Side-chain replacements in a minibinder against Altered inheritance of mitochondria protein 41

The target is Altered inheritance of mitochondria protein 41 from Physalacriaceae, or possibly one domain of it: MASLGAPRCFLQRPLLRLYTTSVQPSTVREQLTAGVKHALKNKDPFTSTLLRSVLSEVYAADKAKGPVSQSAIVSIIRKAVARRNDAINQYTKANRQDLVDKESKEAEALAAFLPPLLSEAEIDSRLRAAMEAEGVSANSDSRKSTGKILKAFYAAVDKSEVDASVVKQRLDLLLP

The starting design is a 76-residue minibinder: SEEAYRELLAILEKYGHGIWADILWDFFEEDAENFAEYAGNFAKLEPFADEEDREEFMAEIRRLARRVAREQRARQ

In silico complex, binder last:
């Protein structure tokens, strides 16, 4: 929101300002809405169309289940990115670089709205907590307990916050 | 005004675009003078049954924008 002669490009806004939520939208829903408005003001049909397709999915989910959570919206965006990554793979095999470029641009624009995935260290911490909650020790013959551990883990952690393959990898390392 | 918002919503719903009413209404409230331009950018991107419907939509939008701008001046 700095509009008076200041440099427009603040590398890390610190500011904020105000710092607060009104200078930067605090939720992904608010960020998507602001992105559409910015694109319409700046004659950016690519961004406008892309973000409105995501918001349409959000609004449809709101209607079906009541207002959806931020994690549900993040999941919608991650699925939209995944569909584009799948299309990129297919267009690469077909040697259609023009379509690869388009899908890559869309995937990057959507990914900018995603919070970072949990790190390996945070996944380890949450897996250890799940193991303690289920009474599984790192020294037990507990591979039969993998399902119970994952159920407890995903009760506390949304699937959209983690890479499932990393979770499996870390769990295998934590179990003997 | 609430009357203007309801008219914008009615226009949008006529062409199947009512879910965008709140976003477009923000333009009215923030910058009524440029609203028709922003709504035009929207109309170029959304499906309409044909170009006649798009033109009719824009005519209704321009009429509403002129009325809102007049109301804002009258409050001064």

The site is mostly helical and runs from target Thr33 to Tyr59. It mixes the nonpolar surfaces of Val36, Leu40, Pro45, Leu55 and Tyr59 with the positive charges of Lys37, Lys41, Lys43 and Arg52. The binder meets it with helices 2 and 3 and a loop residue. All structures and binding changes here are computed rather than measured. Each mutant is built from the running best and compared with it.

1. Tyrosine goes in place of binder Phe27, which lies in helix 2 against target Lys37, Leu40 and Lys41. With this replacement, the binder's hold is predicted to loosen greatly. No reliable arrangement of the complex emerges, so new contacts cannot be read. Tyrosine adds only a hydroxyl, which suggests that this spot has little room for extra length or a buried polar group.

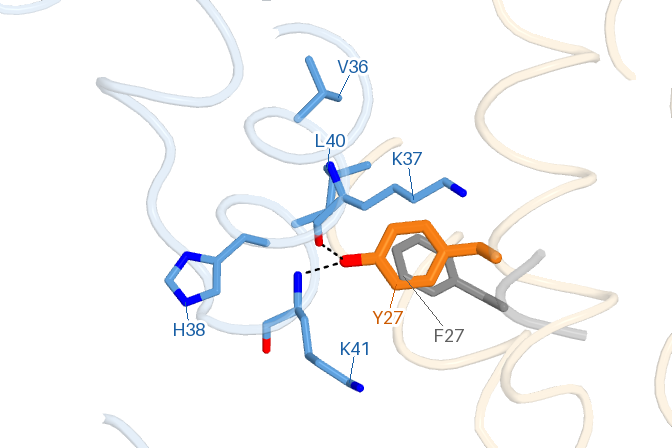
Tyrosine (orange) in place of binder Phe27 (gray), with target Val36, Lys37, His38, Leu40 and Lys41 in blue. Dashes in these pictures mark polar contacts in a single prediction; the description keeps to bonds found in a majority of the models.

2. This mutant has proline in place of Ile19, a helix 2 residue resting on target Tyr59. The predicted direction for binding is downward. The binder's position becomes uncertain. Proline lacks the backbone NH that helices use for hydrogen bonding, so it may disturb helix 2 while also giving up isoleucine's fit against the ring.

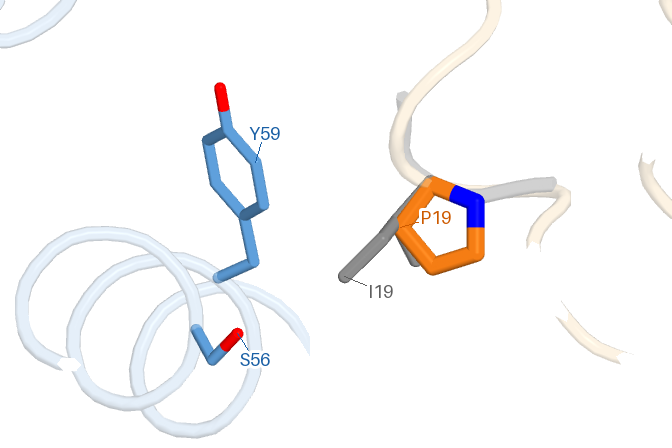
Proline in place of Ile19, overlaid on the earlier design's pose, with target Ser56 and Tyr59.

3. In helix 3, glutamine goes in place of Tyr38, which leans on target Lys41. The computed consequence for complex formation is a large loss. The mutant cannot be placed with confidence. An aromatic ring offers a broad face to the carbon chain of a lysine, and flexible, polar glutamine is probably a poor substitute.

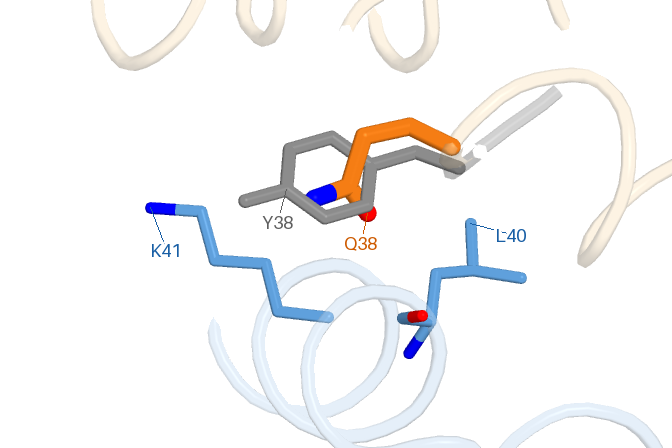
Glutamine in place of Tyr38, overlaid on the earlier design's pose, with target Leu40 and Lys41.

4. Aspartate in place of Tyr38 changes the same neighbor of target Lys41. The modelled hold loosens sharply. There is again no dependable structure to inspect. Although aspartate could in principle attract the lysine, both replacements here suggest that the ring's size and packing matter more than polarity or opposite charge.

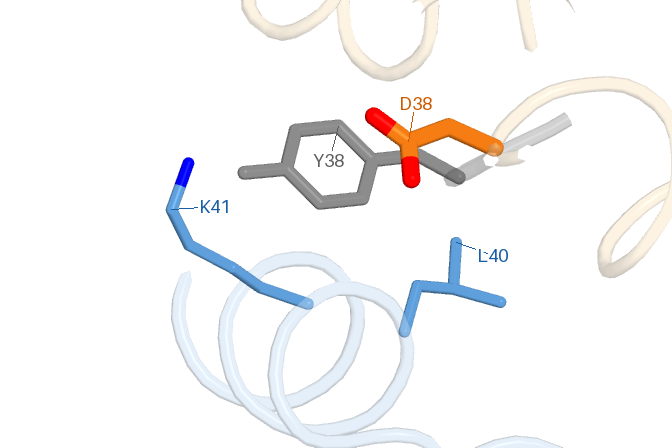
Aspartate in place of Tyr38, with target Leu40 and Lys41.

5. Alanine goes in place of Asn41, a helix 3 residue that hydrogen bonds to the backbone of target Leu40. Predicted binding moves downward. The docking is uncertain, but a methyl side chain cannot make that bond. Because hydrogen bonds are directional, this one plausibly helps set the position of helix 3.

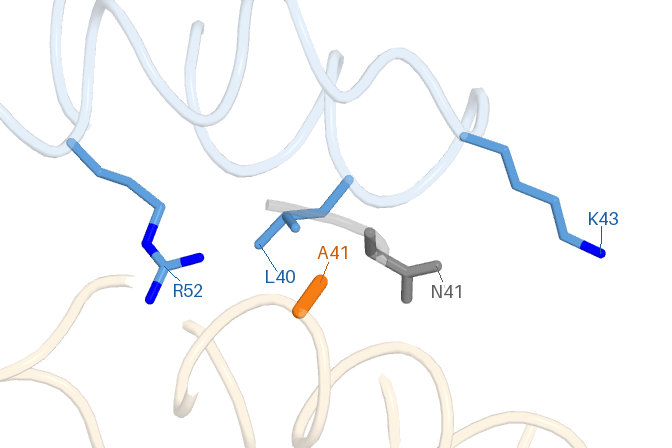
Alanine in place of Asn41, with target Leu40, Lys43 and Arg52.

6. This mutant carries glutamine in place of Glu30, which reaches from helix 2 to form salt bridges with target Lys37 and Lys41. The expected effect on complex formation is a loss. No trustworthy pose results. Glutamine keeps roughly the same shape but is neutral, so the negative charge appears useful between these lysines.

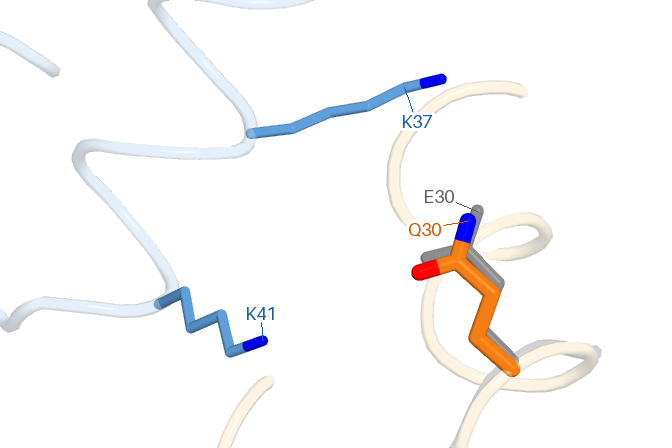
Glutamine in place of Glu30, with target Lys37 and Lys41.

7. Leucine goes in place of Phe42, a helix 3 residue that only grazes target Leu40 and Arg52. With it, the binder's grip is predicted to weaken. The new pose is unresolved, and such light starting contacts hardly explain the result. The ring may support the binder's own fold or neighboring interface residues.

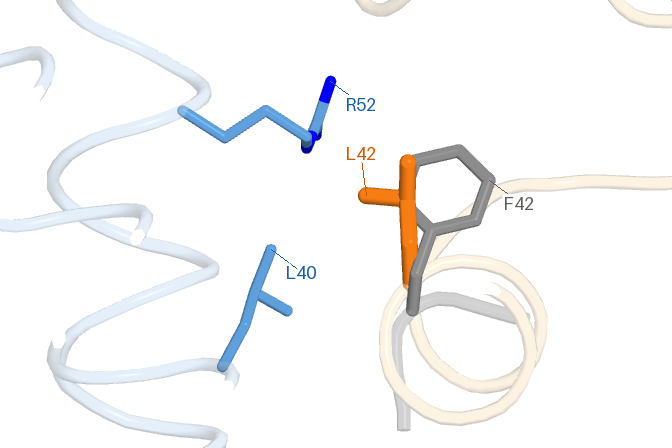
Leucine in place of Phe42, with target Leu40 and Arg52.

8. Glutamine goes in place of Glu46, a loop residue that lies against target Arg52 and forms a salt bridge with it. The direction of predicted binding is upward, and this mutant succeeds the starting design as the running best. Gln46 only brushes Arg52, while binder Phe42 now settles against target Leu40. Releasing the salt bridge may allow better packing nearby in this sequence.

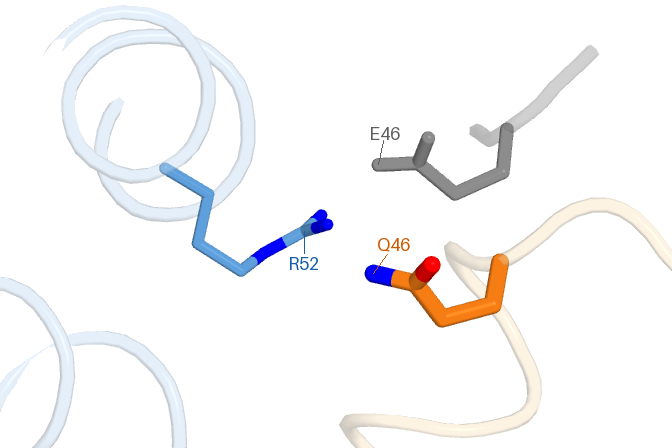
Glutamine in place of Glu46, with target Arg52.

9. In helix 2, glutamate goes in place of Asp26, which touches target Lys37 and pairs with its charge. The modelled consequence for the complex is a loss. Glu26 keeps both interactions, so the contacts alone do not explain it. The binder shifts, however, and fitting in a longer side chain may cost something elsewhere.

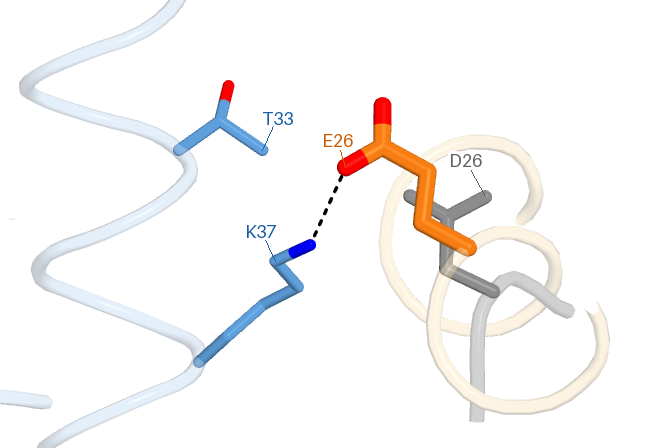
Glutamate in place of Asp26, with target Thr33 and Lys37.

10. Aspartate goes in place of Glu30, the helix 2 partner of target Lys37 and Lys41. The computed hold becomes much looser. The binder has no well-defined placement. Aspartate keeps the charge but is one carbon shorter and less suited to a helix. Together with mutant 6, this suggests that position 30 needs both charge and reach.

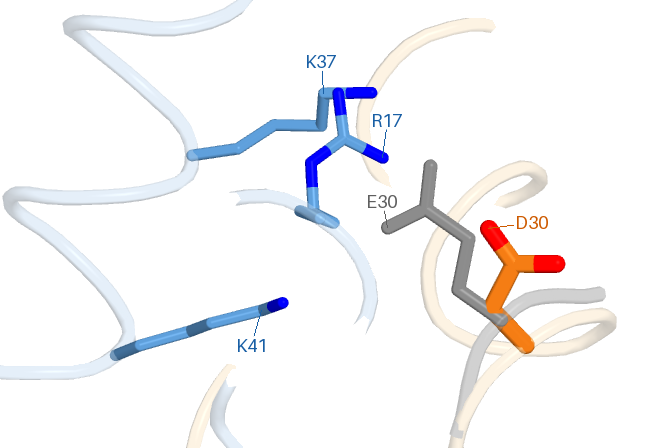
Aspartate in place of Glu30, overlaid on the earlier design's pose, with target Arg17, Lys37 and Lys41.

11. This mutant has glutamate in place of Leu45, which sits in helix 3 against target Pro45. Predicted binding rises, and the running best now carries Glu45 and Gln46. In a shifted pose, Glu45 still touches Pro45, and adds a hydrogen bond to target Ser48 and a salt bridge with target Arg52. Binder Gln46 also gains a hydrogen bond to Arg52. A long side chain with a polar tip seems to suit these surroundings better than leucine.

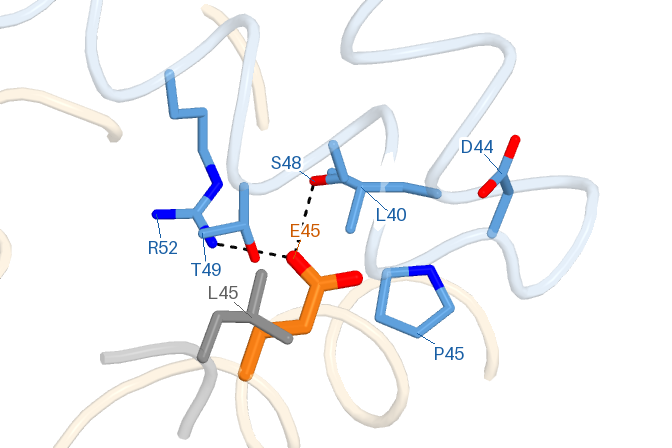
Glutamate in place of Leu45, with target Leu40, Asp44, Pro45, Ser48, Thr49 and Arg52.

12. In helix 1, threonine goes in place of Glu2, which touches target Pro7, outside the main site. For complex formation, the prediction is essentially no difference, and the replacement is not kept. Thr2 finds no consistent partner, the pose shifts, and binder Glu30 loses its salt bridge with target Lys41. The Pro7 contact probably contributes little, and that one bridge may be dispensable.

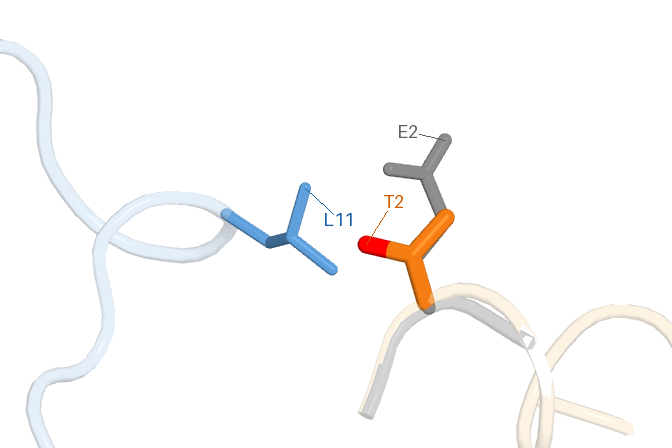
Threonine in place of Glu2, with the old binder overlaid on the new pose and target Leu11 drawn.

13. Leucine goes in place of Phe27, the helix 2 residue lying against target Lys37, Leu40 and Lys41. With it, the hold is predicted to tighten, and Leu27 joins the running best. Leucine keeps the same partners as the binder shifts. Binder Asn41 gains packing against target Lys43 and binder Phe42 against target Arg52, while binder Ile23 leaves target Lys37. Given the opposite result with tyrosine, a smaller nonpolar group may let helix 3 seat more favorably.

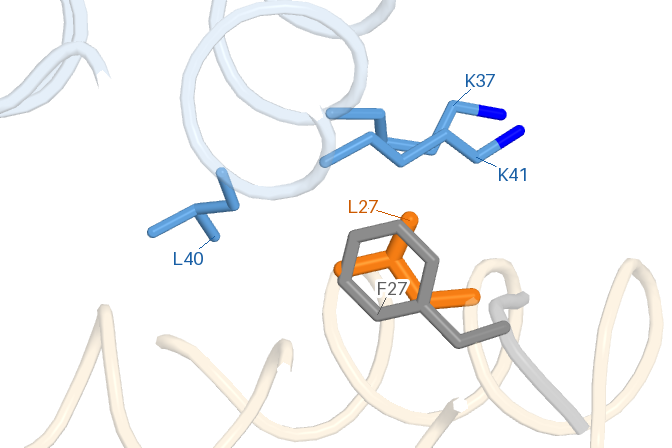
Leucine in place of Phe27, with target Lys37, Leu40 and Lys41.

14. Arginine goes in place of Glu45, which at this stage rests on target Pro45 and Thr49, hydrogen bonds to Ser48 and pairs with Arg52. Predicted binding stays about level, so Glu45 remains. Of those contacts, Arg45 keeps only Pro45. The pose moves, and target Arg52 gains a backbone hydrogen bond with binder Phe42 and packing from binder Gln46, which may compensate. Since reversing the charge is tolerated, the gain in mutant 11 may owe more to length and polarity than to the salt bridge.

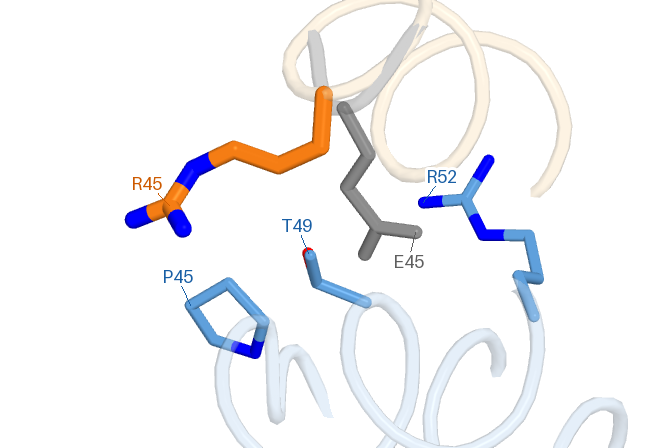
Arginine in place of Glu45, with the old binder overlaid on the new pose and target Pro45, Thr49 and Arg52 drawn.

15. Glutamate in place of Gln46 restores the starting residue at a loop position that now hydrogen bonds to target Arg52. No real difference in complex formation is expected, and Gln46 stays. The binder shifts, and Glu46 recovers its packing and salt bridge with Arg52. Glutamine's earlier advantage thus seems to depend on context, fading once Leu27 and Glu45 are present.

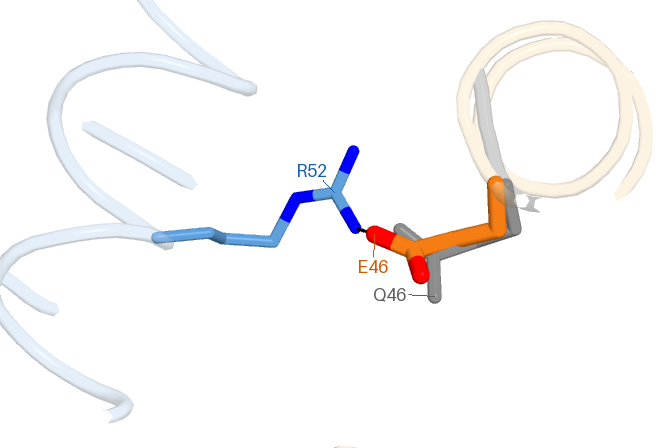
Glutamate in place of Gln46, with the old binder overlaid on the new pose and target Arg52 drawn.

16. Serine goes in place of Asp26, the helix 2 residue that lies against target Lys37 in a salt bridge. The modelled hold is about unchanged, and the running best keeps Asp26. Ser26 still touches Lys37 and now hydrogen bonds to it. Set beside mutant 9, this suggests that a short polar side chain matters more here than a negative charge.

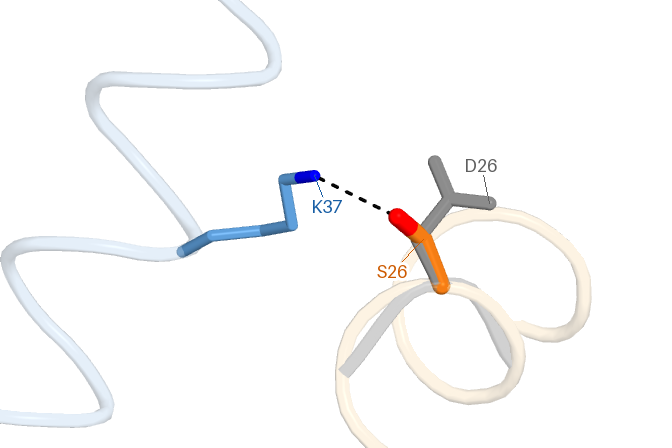
Serine in place of Asp26, with the old binder overlaid on the new pose and target Lys37 drawn.

The best design overall is mutant 13, which carries Leu27, Glu45 and Gln46. Its interface is modelled with confidence, and it is predicted to bind far better than the start.

Its sequence is: SEEAYRELLAILEKYGHGIWADILWDLFEEDAENFAEYAGNFAKEQPFADEEDREEFMAEIRRLARRVAREQRARQ

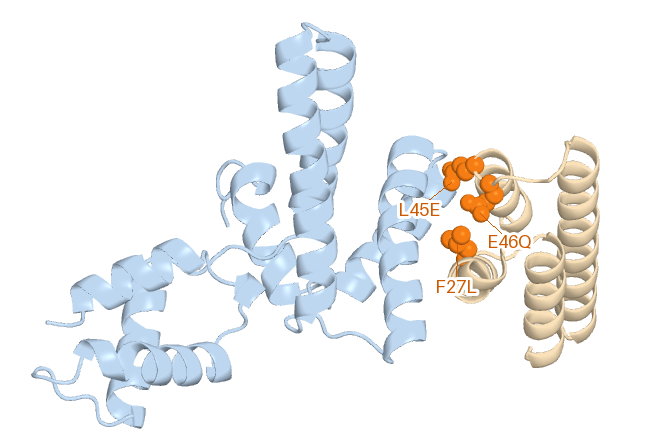
The final complex, with the target pale blue, the binder pale orange and the side chains that differ from the start as orange spheres.

The predictions favor a binder with nonpolar packing along helix 2: Ile19 on target Tyr59, Trp20 on target Arg52, Leu55 and Tyr59, and Ile23 on target Thr33 and Val36, although Trp20 and Ile23 are untested by replacement. At position 27 they prefer leucine to either aromatic residue tried. In helix 3 they favor keeping the rings of Tyr38 and Phe42, along with Asn41 for its bond to the backbone of target Leu40.

Around the target's positive charges, the predictions favor a side chain of suitable length: aspartate or serine at binder position 26, glutamate at 30, and a long polar residue such as glutamate or arginine at 45. Position 46 takes glutamine, or glutamate once Leu27 and Glu45 are present. They disfavor proline at 19, a longer acid at 26, tyrosine at 27, a shorter or neutral side chain at 30, glutamine or aspartate at 38, alanine at 41 and leucine at 42.